# Substitutions in a minibinder against a YicC-like C-terminal domain protein

The target is an endoribonuclease YicC-like C-terminal domain-containing protein from candidate bacterial phyla; the sequence used here may represent a single domain. The site is mostly helical and mixes aliphatic side chains with charged and polar ones.

Target sequence: MWAQKTDVTEELARLRAHLDDFALTLDKGGPVGRQLDFLIQELNREVNTVAAKADDLELSQAALGAKGVLEKMREQVQNLE

Starting binder, a helical design of 68 residues: SDDEAEEAAFQREKRRLLRERERALERAEEADEDDDGDEGRRRARRFRNRALAVLQEILVDLYEKAQQ

Predicted structure:
């Protein structure tokens, strides 16, 4: 019994904050390729931490899926420059 | 109990993220309607809003799996 298994609340809160920042940035405009790339790096950092803490198969698989999506997004962002 | 309060807060946050995702998809459609003649800018704005919607969906999925 190790209660840390679902203690990814801080990571999820930081992910949410990054998404809020991204949404606000979309309203401002500007050179969004760099901003999106930065957001993807920050999201990937938090998703990696979630994956490392996951002791549940479903959470681990969701985090790995998220990493895959983030990698594809990064390739597409580079094409938008 | 505390578990019920946590579940209620989680469901509120999930619904909020899903609503924000719907808004991002709507903004992506509005970008397609811009008549500025700059197809590159329309395409970039559409992509950015679609990307936001996908990321919000990922966050919802992570919230859900972490609660299980």
């Amino acid at each position: 019994m190790w209660a840390q298994k679902t203690d990814v609340t801080e990571e999820l809160a930081r992910l949410r904050a990054h998404l809020d920042d991204f949404a606000l940035t979309l309203d401002k405009g500007g050179p969004v390729g760099r901003q999106l790339d930065f957001l993807i790096q920050e999201l990937n950092r938090e998703v990696n931490t979630v994956a490392a803490k996951a002791d549940d198969l479903e959470l681990s698989q969701a985090a790995l899926g998220a990493k895959g999506v983030l990698e594809k997004m990064r390739e597409q962002v580079q094409n938008l420059e | 109990s505390d578990d019920e309060a946590e579940e209620a807060a989680f469901q509120r946050e999930k619904r909020r993220l899903l609503r924000e995702r719907e808004r991002a998809l709507e903004r992506a459609e509005e970008a397609d309607e811009d008549d500025d003649g700059d197809e590159g800018r329309r395409r970039a704005r559409r992509f950015r809003n679609r990307a936001l919607a996908v990321l919000q969906e990922i966050l919802v999925d992570l919230y859900e799996k972490a609660q299980q």

All structures and binding effects described here come from computation rather than measurement. Each mutant is made from, and compared with, the working design, meaning the best design up to that point.

## E13K

Binder Glu13, in helix 1, forms a salt bridge with target Arg16. Following E13K, the binder is predicted to bind more weakly. The mutant cannot be placed reliably, but repulsion between lysine and arginine is a plausible cause. Glu13 stays.

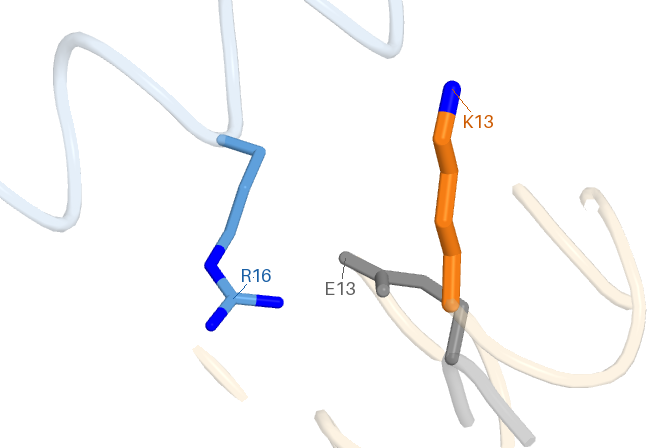
E13K beside target Arg16, with the old side chain in gray, the new one in orange and the target in blue. In every panel, a dashed line is a polar contact in that particular model; some don't hold up in repeat predictions, and the text doesn't count them.

## Y63F

Binder Tyr63, in helix 2, rests against target Leu12. Y63F, compared with the working design, is predicted to reduce affinity. No dependable bound structure emerges, leaving the cost of removing the hydroxyl in this background unexplained. The mutant is set aside.

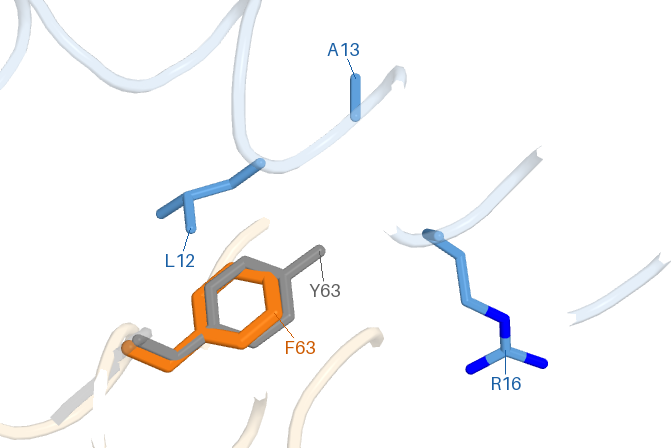
Y63F with target Leu12, Ala13 and Arg16.

## Q56L

Binder Gln56, in helix 2, only grazes target Leu19. With Q56L, the modelled hold on the target tightens greatly. Leucine packs against Leu19, probably burying nonpolar surface that the polar amide covers poorly. Q56L enters the working design.

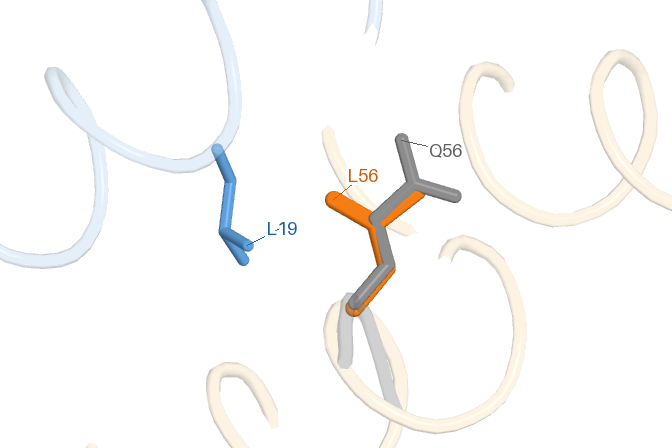
Q56L next to target Leu19.

## F47A and V54I

In binder helix 2, Phe47 lies against target Gln76, Val77 and Leu80, and Val54 against target Met73. Computationally, the binder carrying F47A and V54I binds very unfavorably compared with the working design. Its position on the target becomes uncertain. Loss of the aromatic ring, crowding by isoleucine or both could be responsible, and neither substitution is kept.

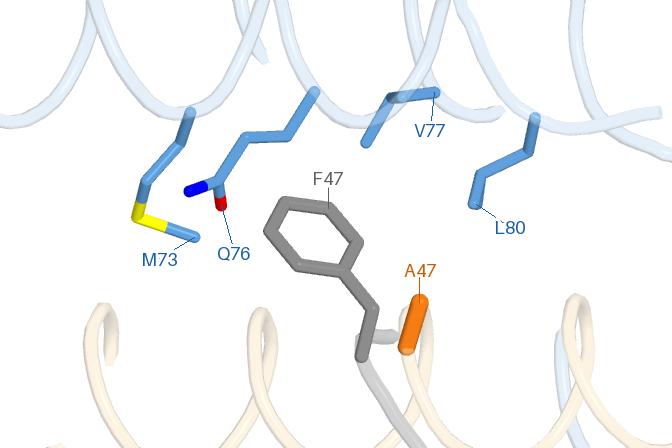
F47A with target Met73, Gln76, Val77 and Leu80.

## N49Y

Binder Asn49, in helix 2, makes marginal contact with target Leu26. Following N49Y, the binder is predicted to bind more strongly. Tyrosine packs against Leu26 and hydrogen-bonds to the backbone of target Leu26 and Asp27 and to the Asp27 side chain. Elsewhere, binder Leu52 gains target Leu19, while binder Leu55 loses target Leu43. The longer side chain likely helps by reaching a patch that suits both ring and hydroxyl. N49Y is carried forward.

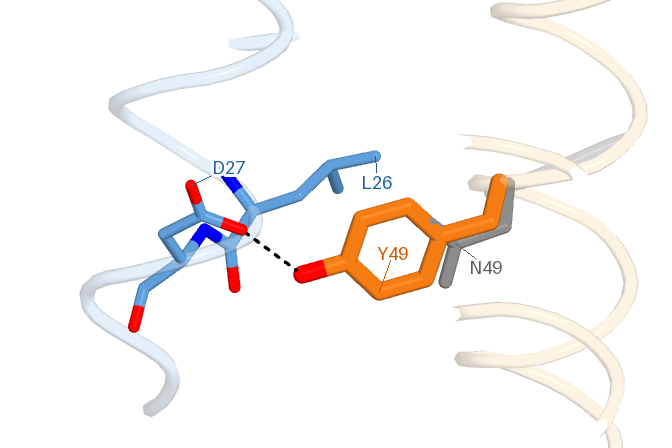
N49Y beside target Leu26 and Asp27.

## R45G and L56Y

In binder helix 2, Arg45 brushes target Leu26 and Gly29, and Leu56 packs against target Leu19. Together, R45G and L56Y are predicted to roughly preserve affinity. Gly45 has no persistent contact, whereas Tyr56 retains Leu19 and hydrogen-bonds to target Asp20. Binder Glu20 no longer approaches the like-charged Asp20, and binder Leu62 loses target Leu12. Tyrosine may cover Leu19 adequately, although opposing effects of the two substitutions could also cancel. Neither is adopted.

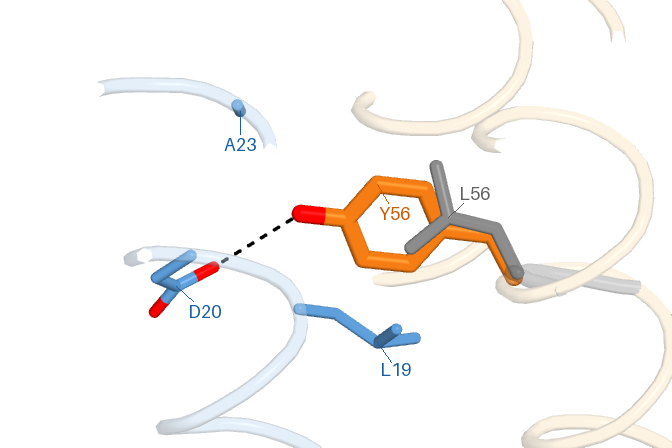
L56Y with target Leu19, Asp20 and Ala23.

## L62R

Binder Leu62, in helix 2, sits in a patch formed by target Leu12, Ala62 and Ala63. With L62R, the predicted hold loosens sharply. No reliable binding arrangement is found, presumably because this nonpolar patch cannot accommodate a long, charged side chain. Leu62 is retained.

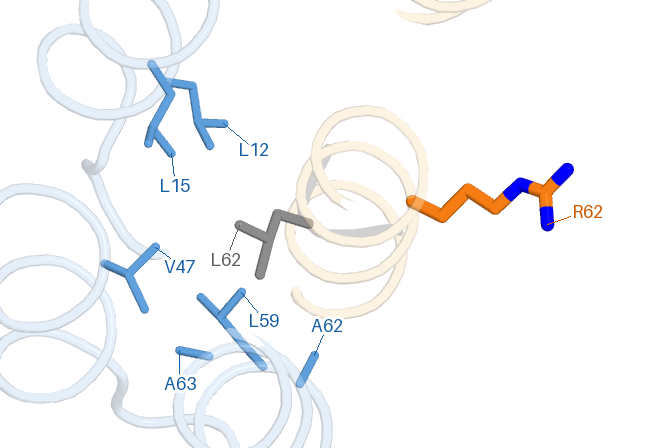
L62R laid onto the earlier design's pose, among target Leu12, Leu15, Val47, Leu59, Ala62 and Ala63.

## L59A

Binder Leu59, in helix 2, contacts target Leu15, Arg16 and Leu19. Computationally, the L59A mutant binds comparably to the working design. Alanine only skims Leu15 and Leu19, and binder Leu52 also loses target Leu19. The packing at position 59 thus appears dispensable, for reasons the contacts do not reveal. The working design is unchanged.

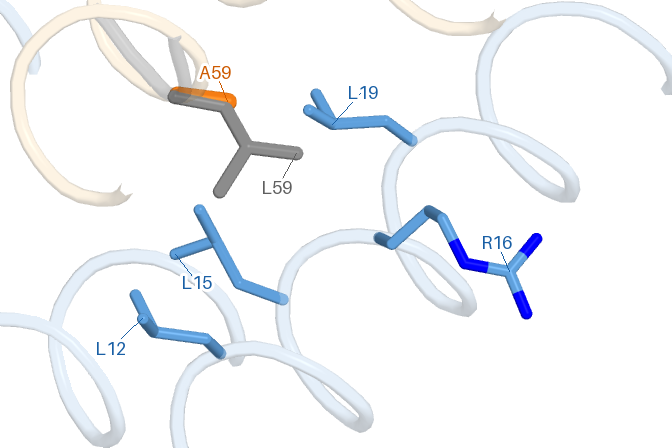
L59A with target Leu12, Leu15, Arg16 and Leu19.

## A44P

Binder Ala44, in helix 2, touches target Leu80. Following A44P, the binder is expected to bind much more weakly. Proline still touches Leu80, so the contacts do not explain the decline. Because proline lacks a backbone amide hydrogen and restricts the chain, it may destabilize the helix. Ala44 stays.

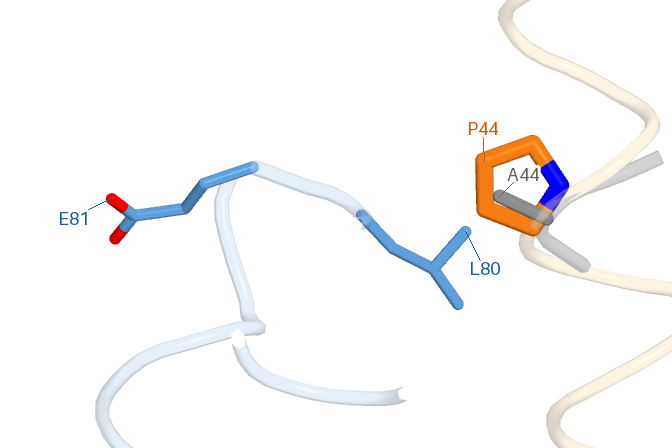
A44P near target Leu80 and Glu81.

## R48H and Y63F

Binder Arg48, in helix 2, lies along target Leu26, Val32, Leu36 and Glu81 and hydrogen-bonds to the Val77 backbone; binder Tyr63 touches target Leu12. R48H with Y63F, compared with the working design, is predicted to enhance affinity. Phe63 keeps the Leu12 contact, while His48 settles among target Phe22, Leu26, Met73, Gln76, Val77 and Leu80 and hydrogen-bonds to the Met73 backbone.

Neighboring contacts shift as well. Binder Ala44 gains target Asn79, binder Arg45 gains target Leu80, and binder Phe47 trades target Leu80 for Lys72. Binder Leu52 and Val54 lose target Phe22 and Met73, respectively. A compact ring may suit this largely nonpolar pocket better than arginine, but this mutant alone cannot apportion the credit. Both substitutions are carried forward.

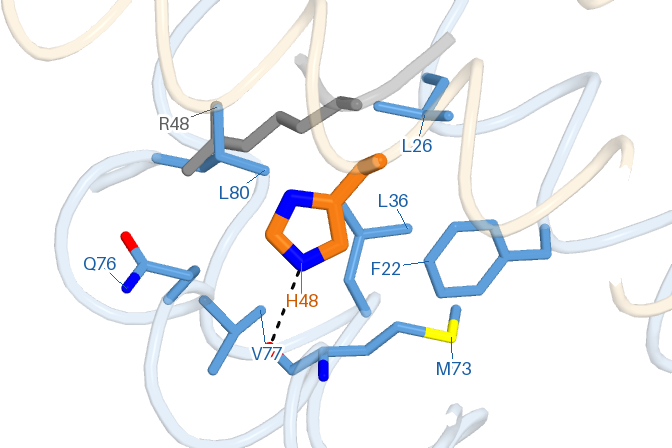
R48H among target Phe22, Leu26, Leu36, Met73, Gln76, Val77 and Leu80.

## F47Y

Binder Phe47 now rests on target Lys72, Met73 and Gln76. With F47Y, the computed hold on the target loosens greatly. Tyrosine touches the same residues, so the contacts give no clear cause. Its hydroxyl may be partly buried without a hydrogen-bond partner. Phe47 is retained.

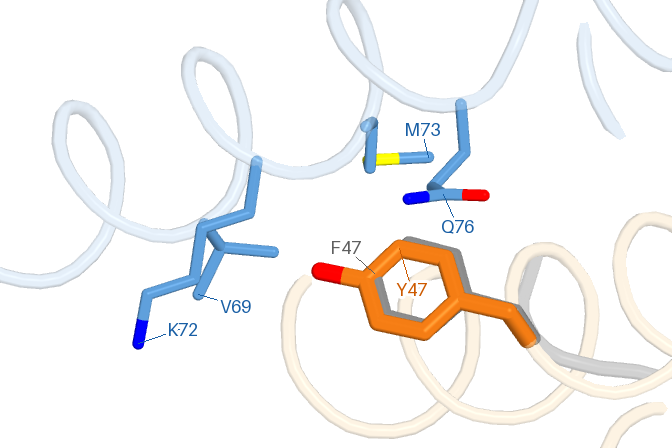
F47Y with target Val69, Lys72, Met73 and Gln76.

## L55A

Binder Leu55, in helix 2, is surrounded by target Leu19, Ala66, Val69, Leu70 and Met73. Computationally, the L55A mutant binds far less favorably than the working design. Alanine reaches only Leu19. Binder Phe47 picks up target Leu36, Val77 and Leu80, while binder Ala44 and Arg45 lose their packing near the target's C-terminus. The truncation probably leaves a hydrophobic cavity at the center of the interface, and it is not kept.

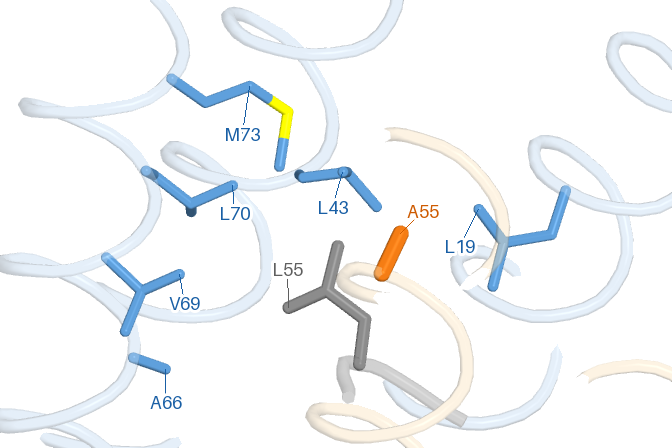
L55A among target Leu19, Leu43, Ala66, Val69, Leu70 and Met73.

## R16Y

Binder Arg16, in helix 1, sits near the like charge of target Arg16. Following R16Y, the binder is predicted to bind about as strongly as before. Tyrosine packs against target Arg16 and hydrogen-bonds to target Asp20. At target Asp27, binder Arg27 gains packing but binder Arg23 loses a salt bridge. These changes may offset one another or simply matter little. R16Y is not adopted.

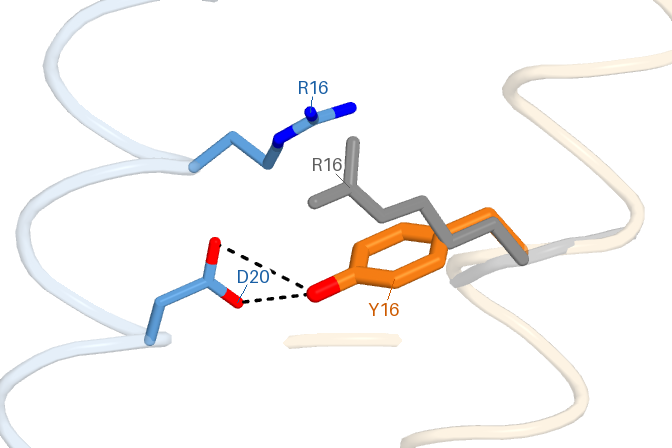
R16Y beside target Arg16 and Asp20.

## H48R

Binder His48 occupies the pocket around target Phe22, Met73 and Val77 and hydrogen-bonds to the Met73 backbone. H48R, compared with the working design, is predicted to reduce affinity. Arginine returns to target Leu26, Val32, Leu36 and the Val77 backbone, and binder Ala44 and Arg45 give up their added packing. Since binder Phe63 remains, this reversion isolates position 48 and supports a better fit for histidine, which stays.

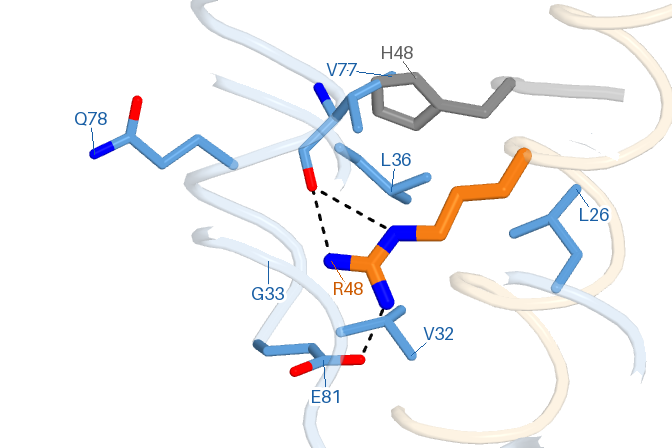
H48R with target Leu26, Val32, Gly33, Leu36, Val77, Gln78 and Glu81.

## E13Q

Binder Glu13 still forms its salt bridge with target Arg16. With E13Q, the modelled hold is essentially unchanged. Glutamine hydrogen-bonds to the same arginine, and the salt bridge from binder Arg23 to target Asp27 is lost. Taken with E13K, this suggests that a neutral acceptor suffices here, whereas positive charge is unfavorable. Glu13 is retained.

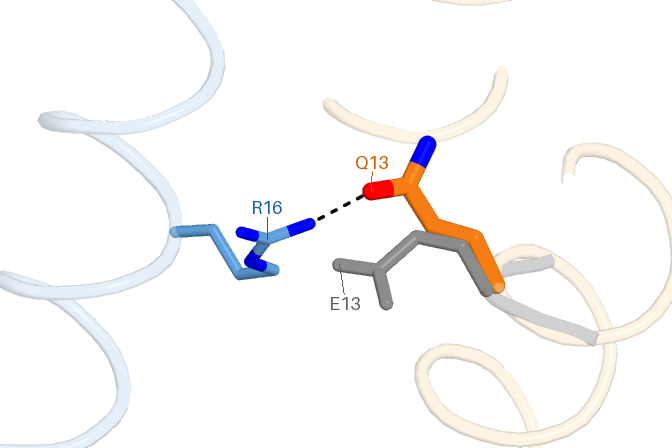
E13Q next to target Arg16.

## L52R

Binder Leu52, in helix 2, packs against target Leu19 and Ala23. Computationally, the binder carrying L52R binds much less favorably than the working design. Arginine hydrogen-bonds to the Leu19 backbone and touches target Phe22 and Ala23, while contacts rearrange around binder positions 44 to 48. The new bond probably cannot repay the cost of placing a charge against nonpolar surface. Leu52 stays.

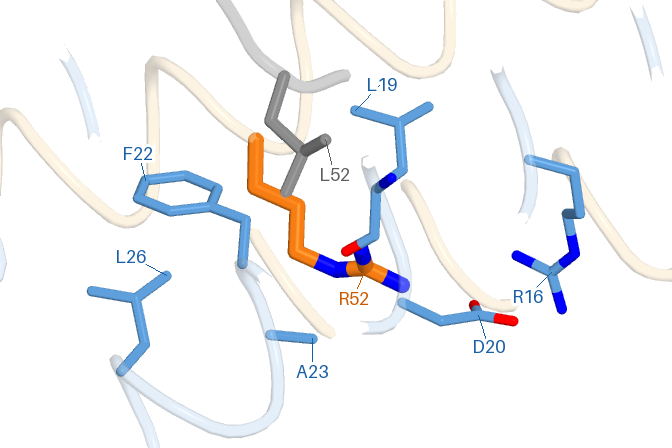
L52R with target Arg16, Leu19, Asp20, Phe22, Ala23 and Leu26.

## L17Y

Binder Leu17, in helix 1, leans on target Arg16. Following L17Y, the binder is predicted to bind more weakly. Tyrosine keeps that contact and adds none, so the cause is unclear, although the larger ring may fit less well. Leu17 is retained.

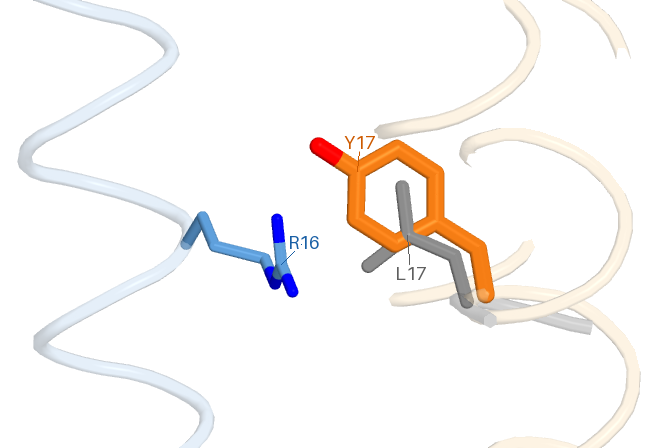
L17Y beside target Arg16.

## The resulting design

The best design overall carries R48H, N49Y, Q56L and Y63F. It is predicted to bind far better than the starting binder, and its interface is modelled with confidence.

Final sequence: SDDEAEEAAFQREKRRLLRERERALERAEEADEDDDGDEGRRRARRFHYRALAVLLEILVDLFEKAQQ

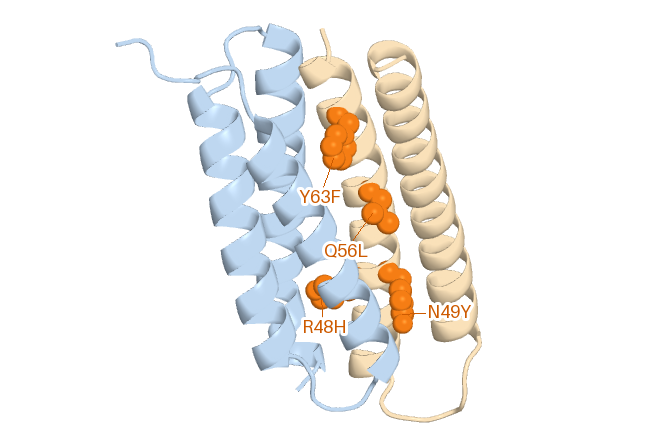
The final complex, with the target in pale blue, the binder in pale orange and the side chains that differ from the start as orange spheres.

## What the target favors in a binder

The predictions favor a helix that presents a largely nonpolar face to the site. Binder Leu55 fills the center between target Leu19 and Met73, binder Leu52 and Leu56 cover target Leu19, and binder Leu62 occupies the patch by target Leu12. Earlier in that helix, they favor specific rings: histidine at 48 in the pocket by target Phe22 and Val77, tyrosine at 49 to pack and hydrogen-bond at target Leu26 and Asp27, and phenylalanine rather than tyrosine at 47.

Other binder positions appear more permissive, with alanine at 59, tyrosine at 16 and glutamine at 13 each tolerated. Phe63 has no demonstrated benefit of its own and is unfavorable in the starting background. The predictions argue against arginine at 52 or 62, lysine at 13 opposite target Arg16, truncation of Leu55, tyrosine at 17 and proline within the helix at 44.